# Mutating a nanobody against a Bacillota Se/S carrier-like protein

The starting design was a nanobody (VHH) seated against a helical patch of a putative Se/S carrier protein-like domain-containing protein from Bacillota. All structures and binding effects here came from computation, not measurement.

Target, possibly one domain of the protein: MLDKTFILFSFEKFEEPAAALDKLKDLEKARLIPLPSQIDAGCGFALRILERDLPLALNRLTKRDYDGIFLMKRDKNGRMLIEKYVF

Starting design: QVQLQESGGGLVQAGGSLRLSCTTSGRTDSIYFLSWFRQAPGEEREFVGAIRASDGRTDYADSVKGRFTISRDNAKNTFYLQMNSLKTEDTAVYYCAAIALDLRVRGSPVVYWGQGTQVTVSS

Computed backbone of the complex, before any changes:
Amino acid sequence: MLDKTFILFSFEKFEEPAAALDKLKDLEKARLIPLPSQIDAGCGFALRILERDLPLALNRLTKRDYDGIFLMKRDKNGRMLIEKYVF
Amino acid sequence: QVQLQESGGGLVQAGGSLRLSCTTSGRTDSIYFLSWFRQAPGEEREFVGAIRASDGRTDYADSVKGRFTISRDNAKNTFYLQMNSLKTEDTAVYYCAAIALDLRVRGSPVVYWGQGTQVTVSS
């Protein structure tokens, strides 16, 4: 893995996280997590996947399926960093 | 915006080697990382390995670690998948995929896929 980097998808609507996870459930590390406090979104859950799985995720999800995409990575001191992508 | 073209697939005996190429064109400076995936008949497409464009760091699926190596030639805008010690279970269509960040277009990142190249490993 690329330095234990994860991708987070954020969502606007309550029903969207479970529907998105259903499309990605064959990916070993795909799971819902509580939305990190650094992210401002309408729904309190995020979908986490391994960064290496992003091409498959974007092949299966459309832009209607999520609100935002973020990188979640660990710095050299072990602290978790979250960086949003500009949409 | 980014176009990908795989080449180098073919028939090879188990234990043999093959090198795949993924030639990139268009907005190649927007590529964040490049990945190889593969798909056997009747199966889902699966991760093989990836290389991050900024620093060249690589990651591989456990099933190919130690046998497959990703490299790049920036002058040729080409990424390579060197496959050694091939096994019959490596038989699949191999795809390259690029995740690109285009700051001029809303909705980044974007994925681009190549068309695939067949690798067949005979016993």
């Amino acid at each position: 893995m690329l330095d234990k980097t994860f991708i987070l998808f954020s969502f606007e609507k309550f029903e969207e996280p479970a529907a998105a996870l259903d499309k990605l459930k064959d990916l070993e590390k795909a799971r819902l997590i509580p939305l990190p406090s650094q992210i401002d979104a309408g729904c309190g859950f995020a979908l986490r996947i391994l960064e290496r799985d992003l091409p498959l995720a974007l092949n299966r999800l459309t832009k209607r399926d999520y609100d935002g995409i973020f990188l979640m990575k660990r710095d050299k001191n072990g602290r978790m960093l979250i960086e949003k992508y500009v949409f | 915006q980014v176009q990908l073209q795989e080449s180098g697939g073919g028939l090879v005996q188990a234990g043999g080697s093959l090198r795949l190429s993924c030639t990139t064109s268009g907005r190649t400076d927007s590529i964040y990382f490049l990945s190889w995936f593969r798909q056997a008949p009747g199966e889902e497409r699966e991760f093989v390995g990836a290389i991050r464009a900024s620093d060249g760091r690589t990651d591989y699926a456990d099933s190919v670690k130690g046998r497959f190596t990703i490299s790049r030639d920036n002058a040729k805008n080409t990424f390579y998948l060197q496959m050694n010690s091939l096994k019959t279970e490596d038989t699949a269509v191999y795809y390259c995929a690029a995740i690109a960040l285009d700051l001029r277009v809303r909705g980044s990142p974007v994925v681009y896929w190549g068309q695939g190249t067949q690798v067949t490993v005979s016993s």

Numbering runs sequentially along each chain, without an antibody scheme. Binder F33, F37, I99, V111 and W113 gathered around target P55 and its neighbours. Binder D59 formed a salt bridge with target R52, while CDR3 residues L101 and P109 lay against target Y85. Each mutant was built on the baseline, the best design so far.

## A97R/R106N/G107S

A97R/R106N/G107S appeared highly detrimental to predicted binding. In CDR3, A97 had grazed target P55, R106 target F87, and G107 target V86 and F87. The mutant had no reliable placement, and no single mutation could be blamed.

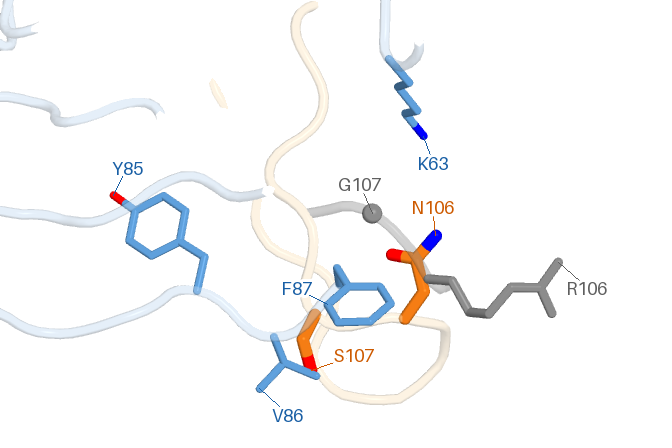
G107S and R106N laid onto the baseline pose near target K63, Y85, V86 and F87, with old side chains gray, new ones orange and target residues blue. These views use one predicted model apiece and draw its polar contacts as dashes; the text counts only contacts that most of the models share.

## F33Y/I99V/P109L

In the F33Y/I99V/P109L mutant, predicted recognition was poorer than in the baseline. CDR1 Y33 gained a hydrogen bond to the target E51 backbone. In CDR3, V99 kept target P55 but lost L54, while L109 added target L58. The new contacts did not add up to an advantage, and the cause stayed unresolved.

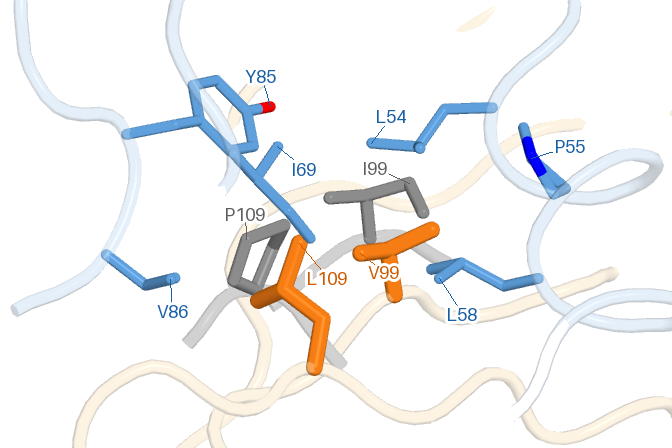
P109L and I99V near target L54, P55, L58, I69 and Y85.

## I99W

With I99W, the binder was predicted to hold the target far less firmly. I99 had rested on target L54 and P55, whereas the mutant found no dependable pose. Tryptophan was probably too bulky for this space against the helix.

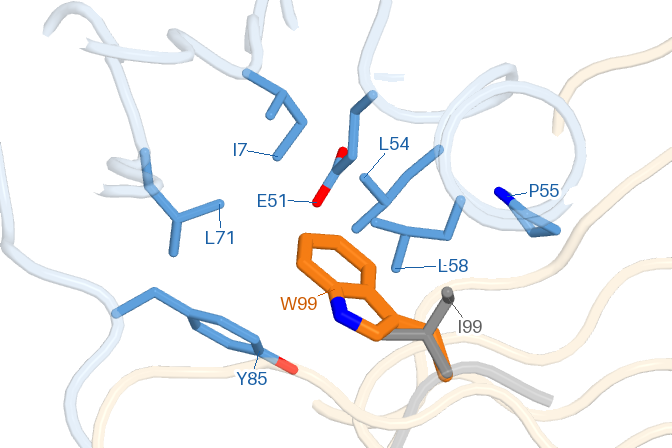
I99W among target E51, L54, P55, L58 and Y85.

## V110D

Introducing V110D gave roughly steady computed binding. This CDR3 position traded a glancing contact with target L58 for a salt bridge to target K63. The cost of stripping water from the charges may have offset their attraction. The baseline kept valine.

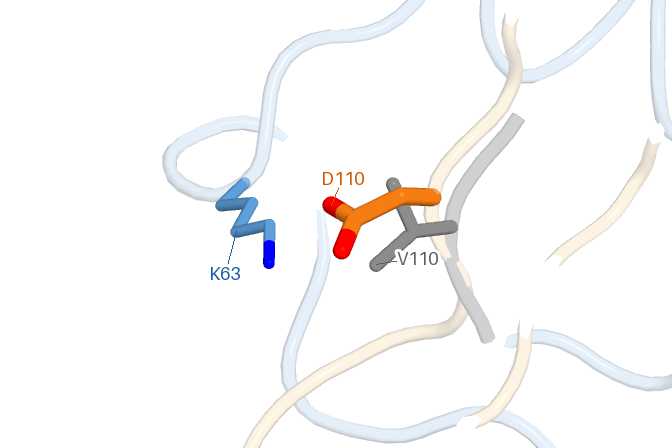
V110D beside target K63.

## R106I

R106I pushed predicted binding sharply downward, leaving the pose uncertain. R106 had only brushed target F87, so its contacts did not explain the loss.

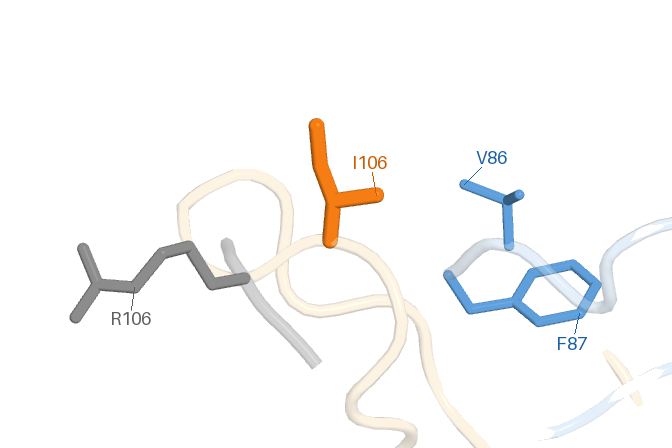
R106I near target V86 and F87.

## S35Y

S35Y appeared very harmful to modelled binding. The small CDR1 serine had just reached target P55, and the mutant could not be placed reliably. An aromatic ring likely crowded the side chains surrounding that proline.

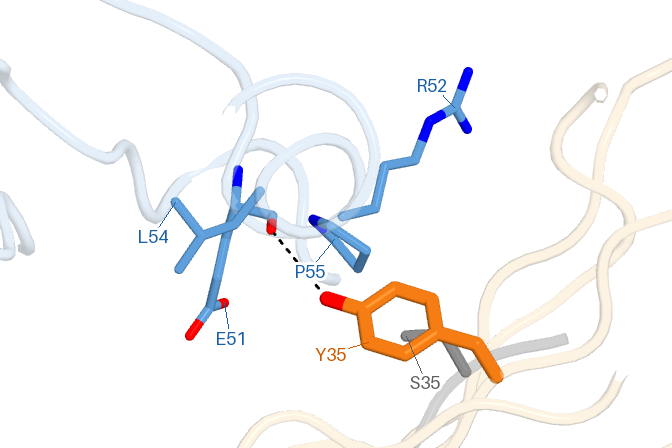
S35Y near target E51, R52, L54 and P55.

## I99N

In the I99N mutant, computed recognition was far poorer than in the baseline. No convincing pose replaced isoleucine's packing against target L54 and P55. A polar amide presumably suited this nonpolar surface badly, suggesting that the position needed hydrophobicity as well as modest size.

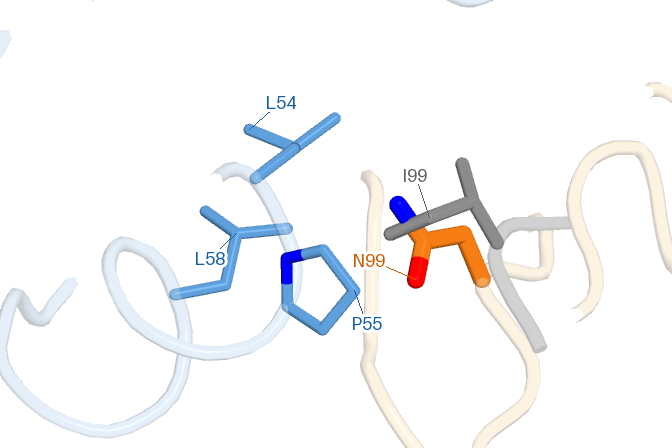
I99N beside target L54, P55 and L58.

## D59S

With D59S, the modelled binder held the target much less firmly. D59 in CDR2 had touched target L2 and paired with target R52, and without it the pose became uncertain. Short, neutral serine cannot form that salt bridge, which may have been an anchor.

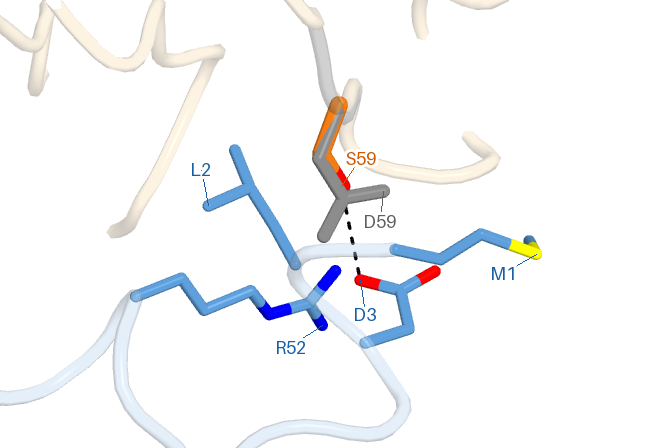
D59S near target M1, L2, D3 and R52.

## F33V/R106Y/S108M

Introducing F33V/R106Y/S108M gave much looser predicted binding, with no trustworthy pose. F33 had covered target E51 and P55, while R106 and S108 had skimmed the target loop from Y85 to F87. Given R106I, losing the arginine might have sufficed, but the effects were not separable.

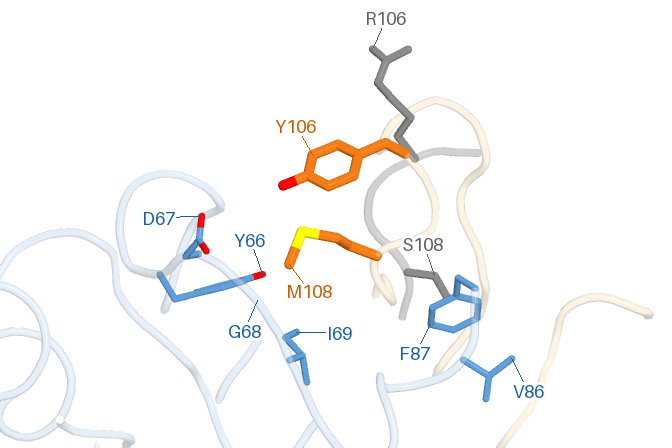
S108M and R106Y near target Y66, I69, V86 and F87.

## S30T/I99V/S108T

S30T/I99V/S108T pushed predicted binding upward and replaced the starting design as the baseline. Position 30 in CDR1 still made no lasting contact. V99 kept target P55 but lost L54, and T108 shifted its light contact from target Y85 and V86 to Y66. Unmutated binder Y32 gained a hydrogen bond to target E51, hinting that the loops had resettled. I99V had also been part of a poorer mutant, and no mutation could take sole credit.

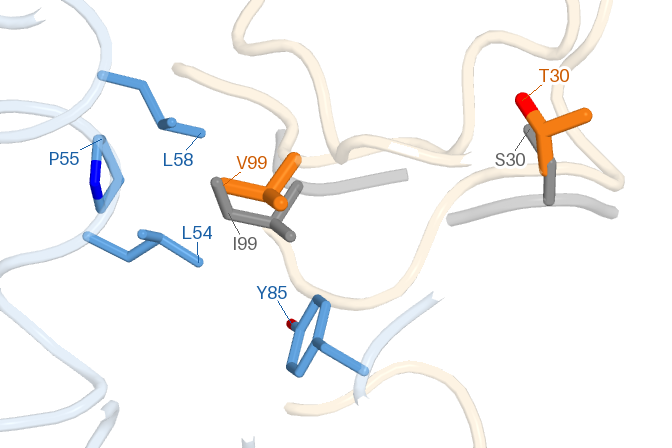
I99V and S30T with target L54, P55, L58 and Y85.

## F33L

F33L appeared beneficial to computed binding and was carried forward. In the baseline, F33 had lain against target M1, L54 and P55, of which leucine kept only P55. However, binder V99 now reached target L54 and L58, and framework W113 hydrogen-bonded to target N59. A smaller, still hydrophobic side chain may have let its neighbours settle closer to the helix.

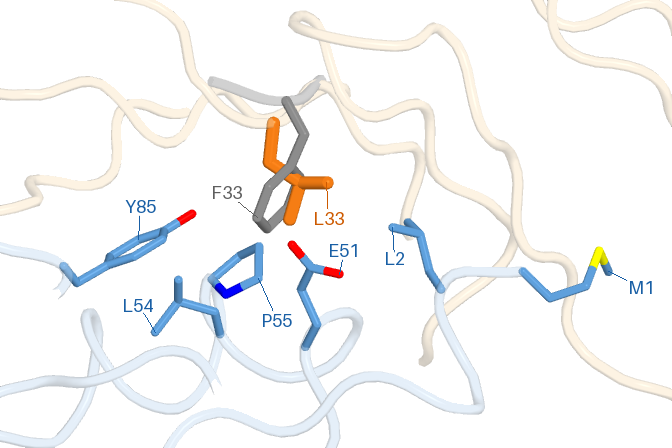
F33L among target M1, E51, L54 and P55.

## Y32L

In the Y32L mutant, predicted recognition improved over the baseline, and the mutation was kept. The CDR1 tyrosine had both packed against and hydrogen-bonded to target E51 and Y85. Leucine retained only the packing with target Y85, while binder L33 gained target E51 and binder R52 gained target L71. A better overall fit plausibly outweighed both the lost hydrogen bonds and the approach of binder E44 to the similarly charged target D26.

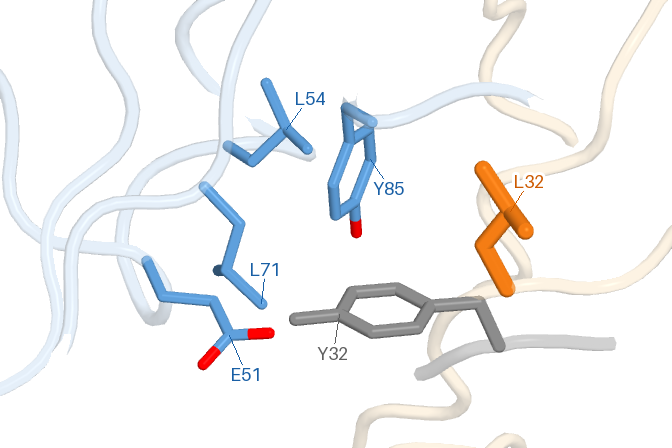
Y32L near target E51, L54, L71 and Y85.

## V110D on the updated baseline

With V110D, the binder was predicted to hold the target about as firmly. This time aspartate formed no salt bridge and, like valine, merely grazed target L58. Binder V105 gained target K63 and binder P109 gained target L58, without clear benefit. Valine stayed.

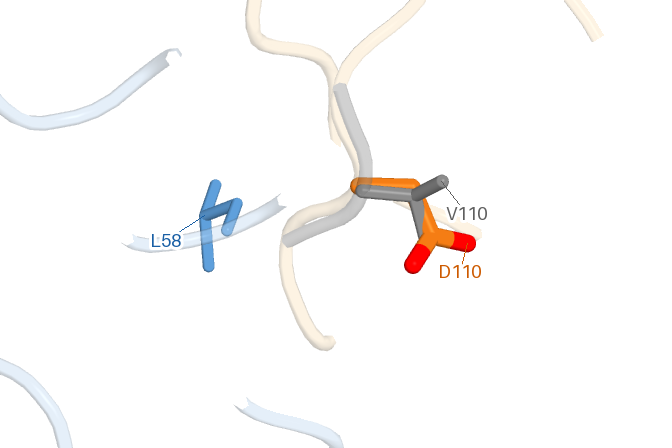
V110D beside target L58.

## D102S

Introducing D102S left modelled binding essentially steady, and it was not adopted. Neither side chain at this CDR3 position engaged the target consistently, which probably made the charge dispensable.

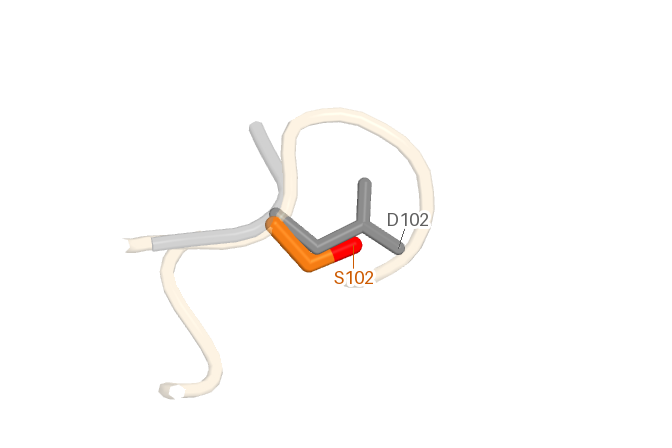
D102S, with no target residue close enough to draw.

## L33N/V99I/P109A

L33N/V99I/P109A drove predicted binding steeply downward, leaving no credible pose. L33 had contacted target E51 and P55, V99 target L54, P55 and L58, and P109 target I69. Since isoleucine had served at position 99 originally, polar N33 or the loss of the rigid proline seemed likelier causes, though neither was isolated.

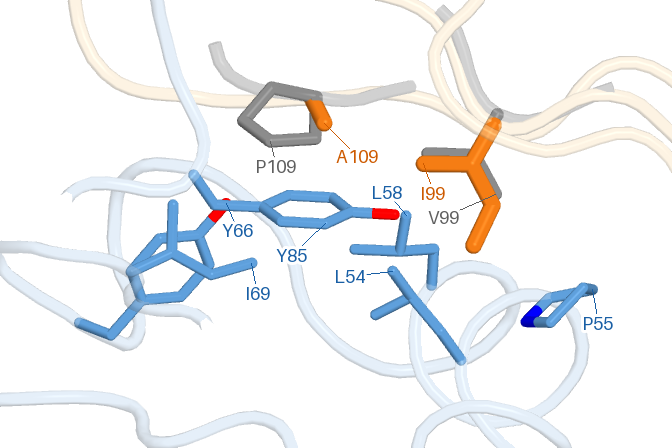
V99I and P109A laid onto the baseline pose near target L54, P55, L58 and I69.

## R57Y

R57Y appeared inconsequential for computed binding and was set aside. This CDR2 position swapped a faint contact with target L2 for faint ones with target D3 and T5, and binder V105 gained target K63. The site seemed peripheral.

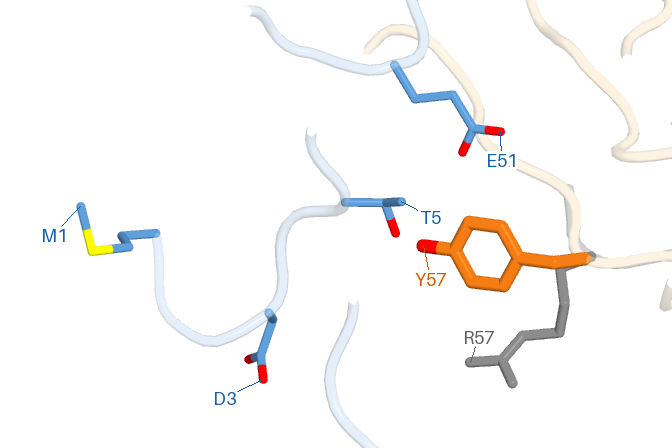
R57Y near target M1, D3, T5 and E51.

## V110A

In the V110A mutant, predicted recognition roughly equalled that of the baseline, which was retained. Alanine still skimmed target L58, while binder V105 reached target K63 and binder P109 reached target V86. As with aspartate, the side chain here seemed to matter little.

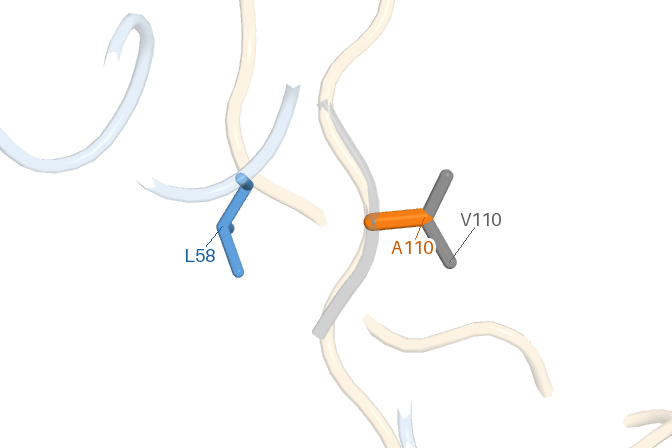
V110A beside target L58.

## L101M

With L101M, the modelled binder held the target about as firmly, so leucine stayed. L101 had leaned on target V86 and F87. Methionine kept only target F87, while binder P109 gained target L58. Either hydrophobic side chain apparently suited this loop.

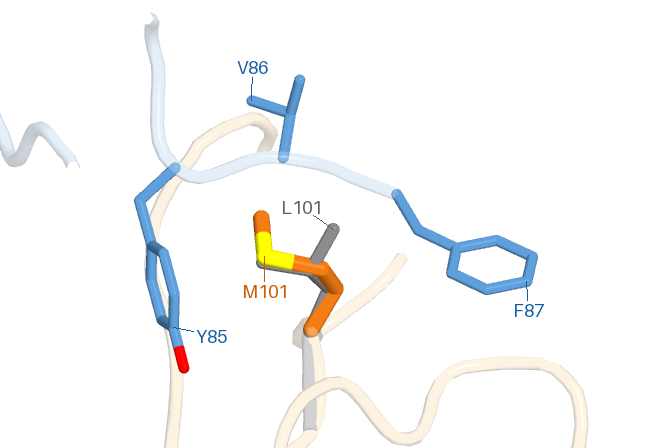
L101M near target Y85, V86 and F87.

## Final design

The best design overall carried S30T/Y32L/F33L/I99V/S108T. It was predicted to bind far better than the start, with a confidently modelled interface.

Final sequence: QVQLQESGGGLVQAGGSLRLSCTTSGRTDTILLLSWFRQAPGEEREFVGAIRASDGRTDYADSVKGRFTISRDNAKNTFYLQMNSLKTEDTAVYYCAAVALDLRVRGTPVVYWGQGTQVTVSS

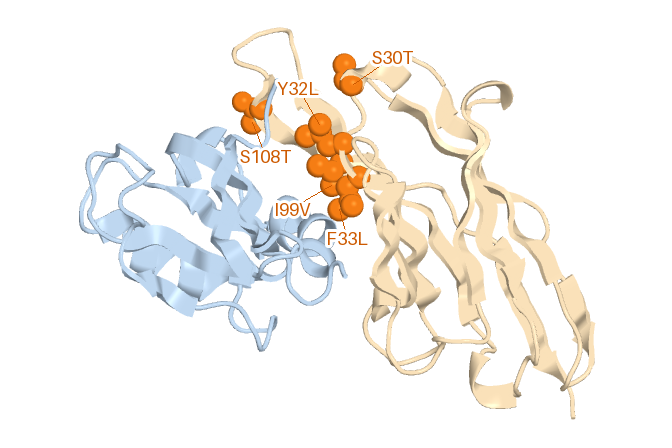
The whole final complex, with the target pale blue, the binder pale orange and the side chains changed from the start as orange spheres.

## What this target wants from a binder

The predictions favored a snug hydrophobic surface around target L54, P55, L56 and L58, supplied by binder L33, F37, V99, V111 and W113, with W113 also hydrogen-bonding to target N59. Leucine was preferred to the original aromatics at binder positions 32 and 33, and position 99 suited valine or isoleucine. Binder L32, L101 and L103 covered the target loop from Y85 to F87, and P109 met target I69.

Complementary charges completed the modelled interface: binder D59 paired with target R52, and binder R52 with target E51. Binder positions 57, 101, 102 and 110 tolerated the mutations tried.

The predictions argued against bulky rings at binder positions 35 and 99, a polar side chain at 99, removing the charge of D59, and replacing R106, however marginal its contact looked.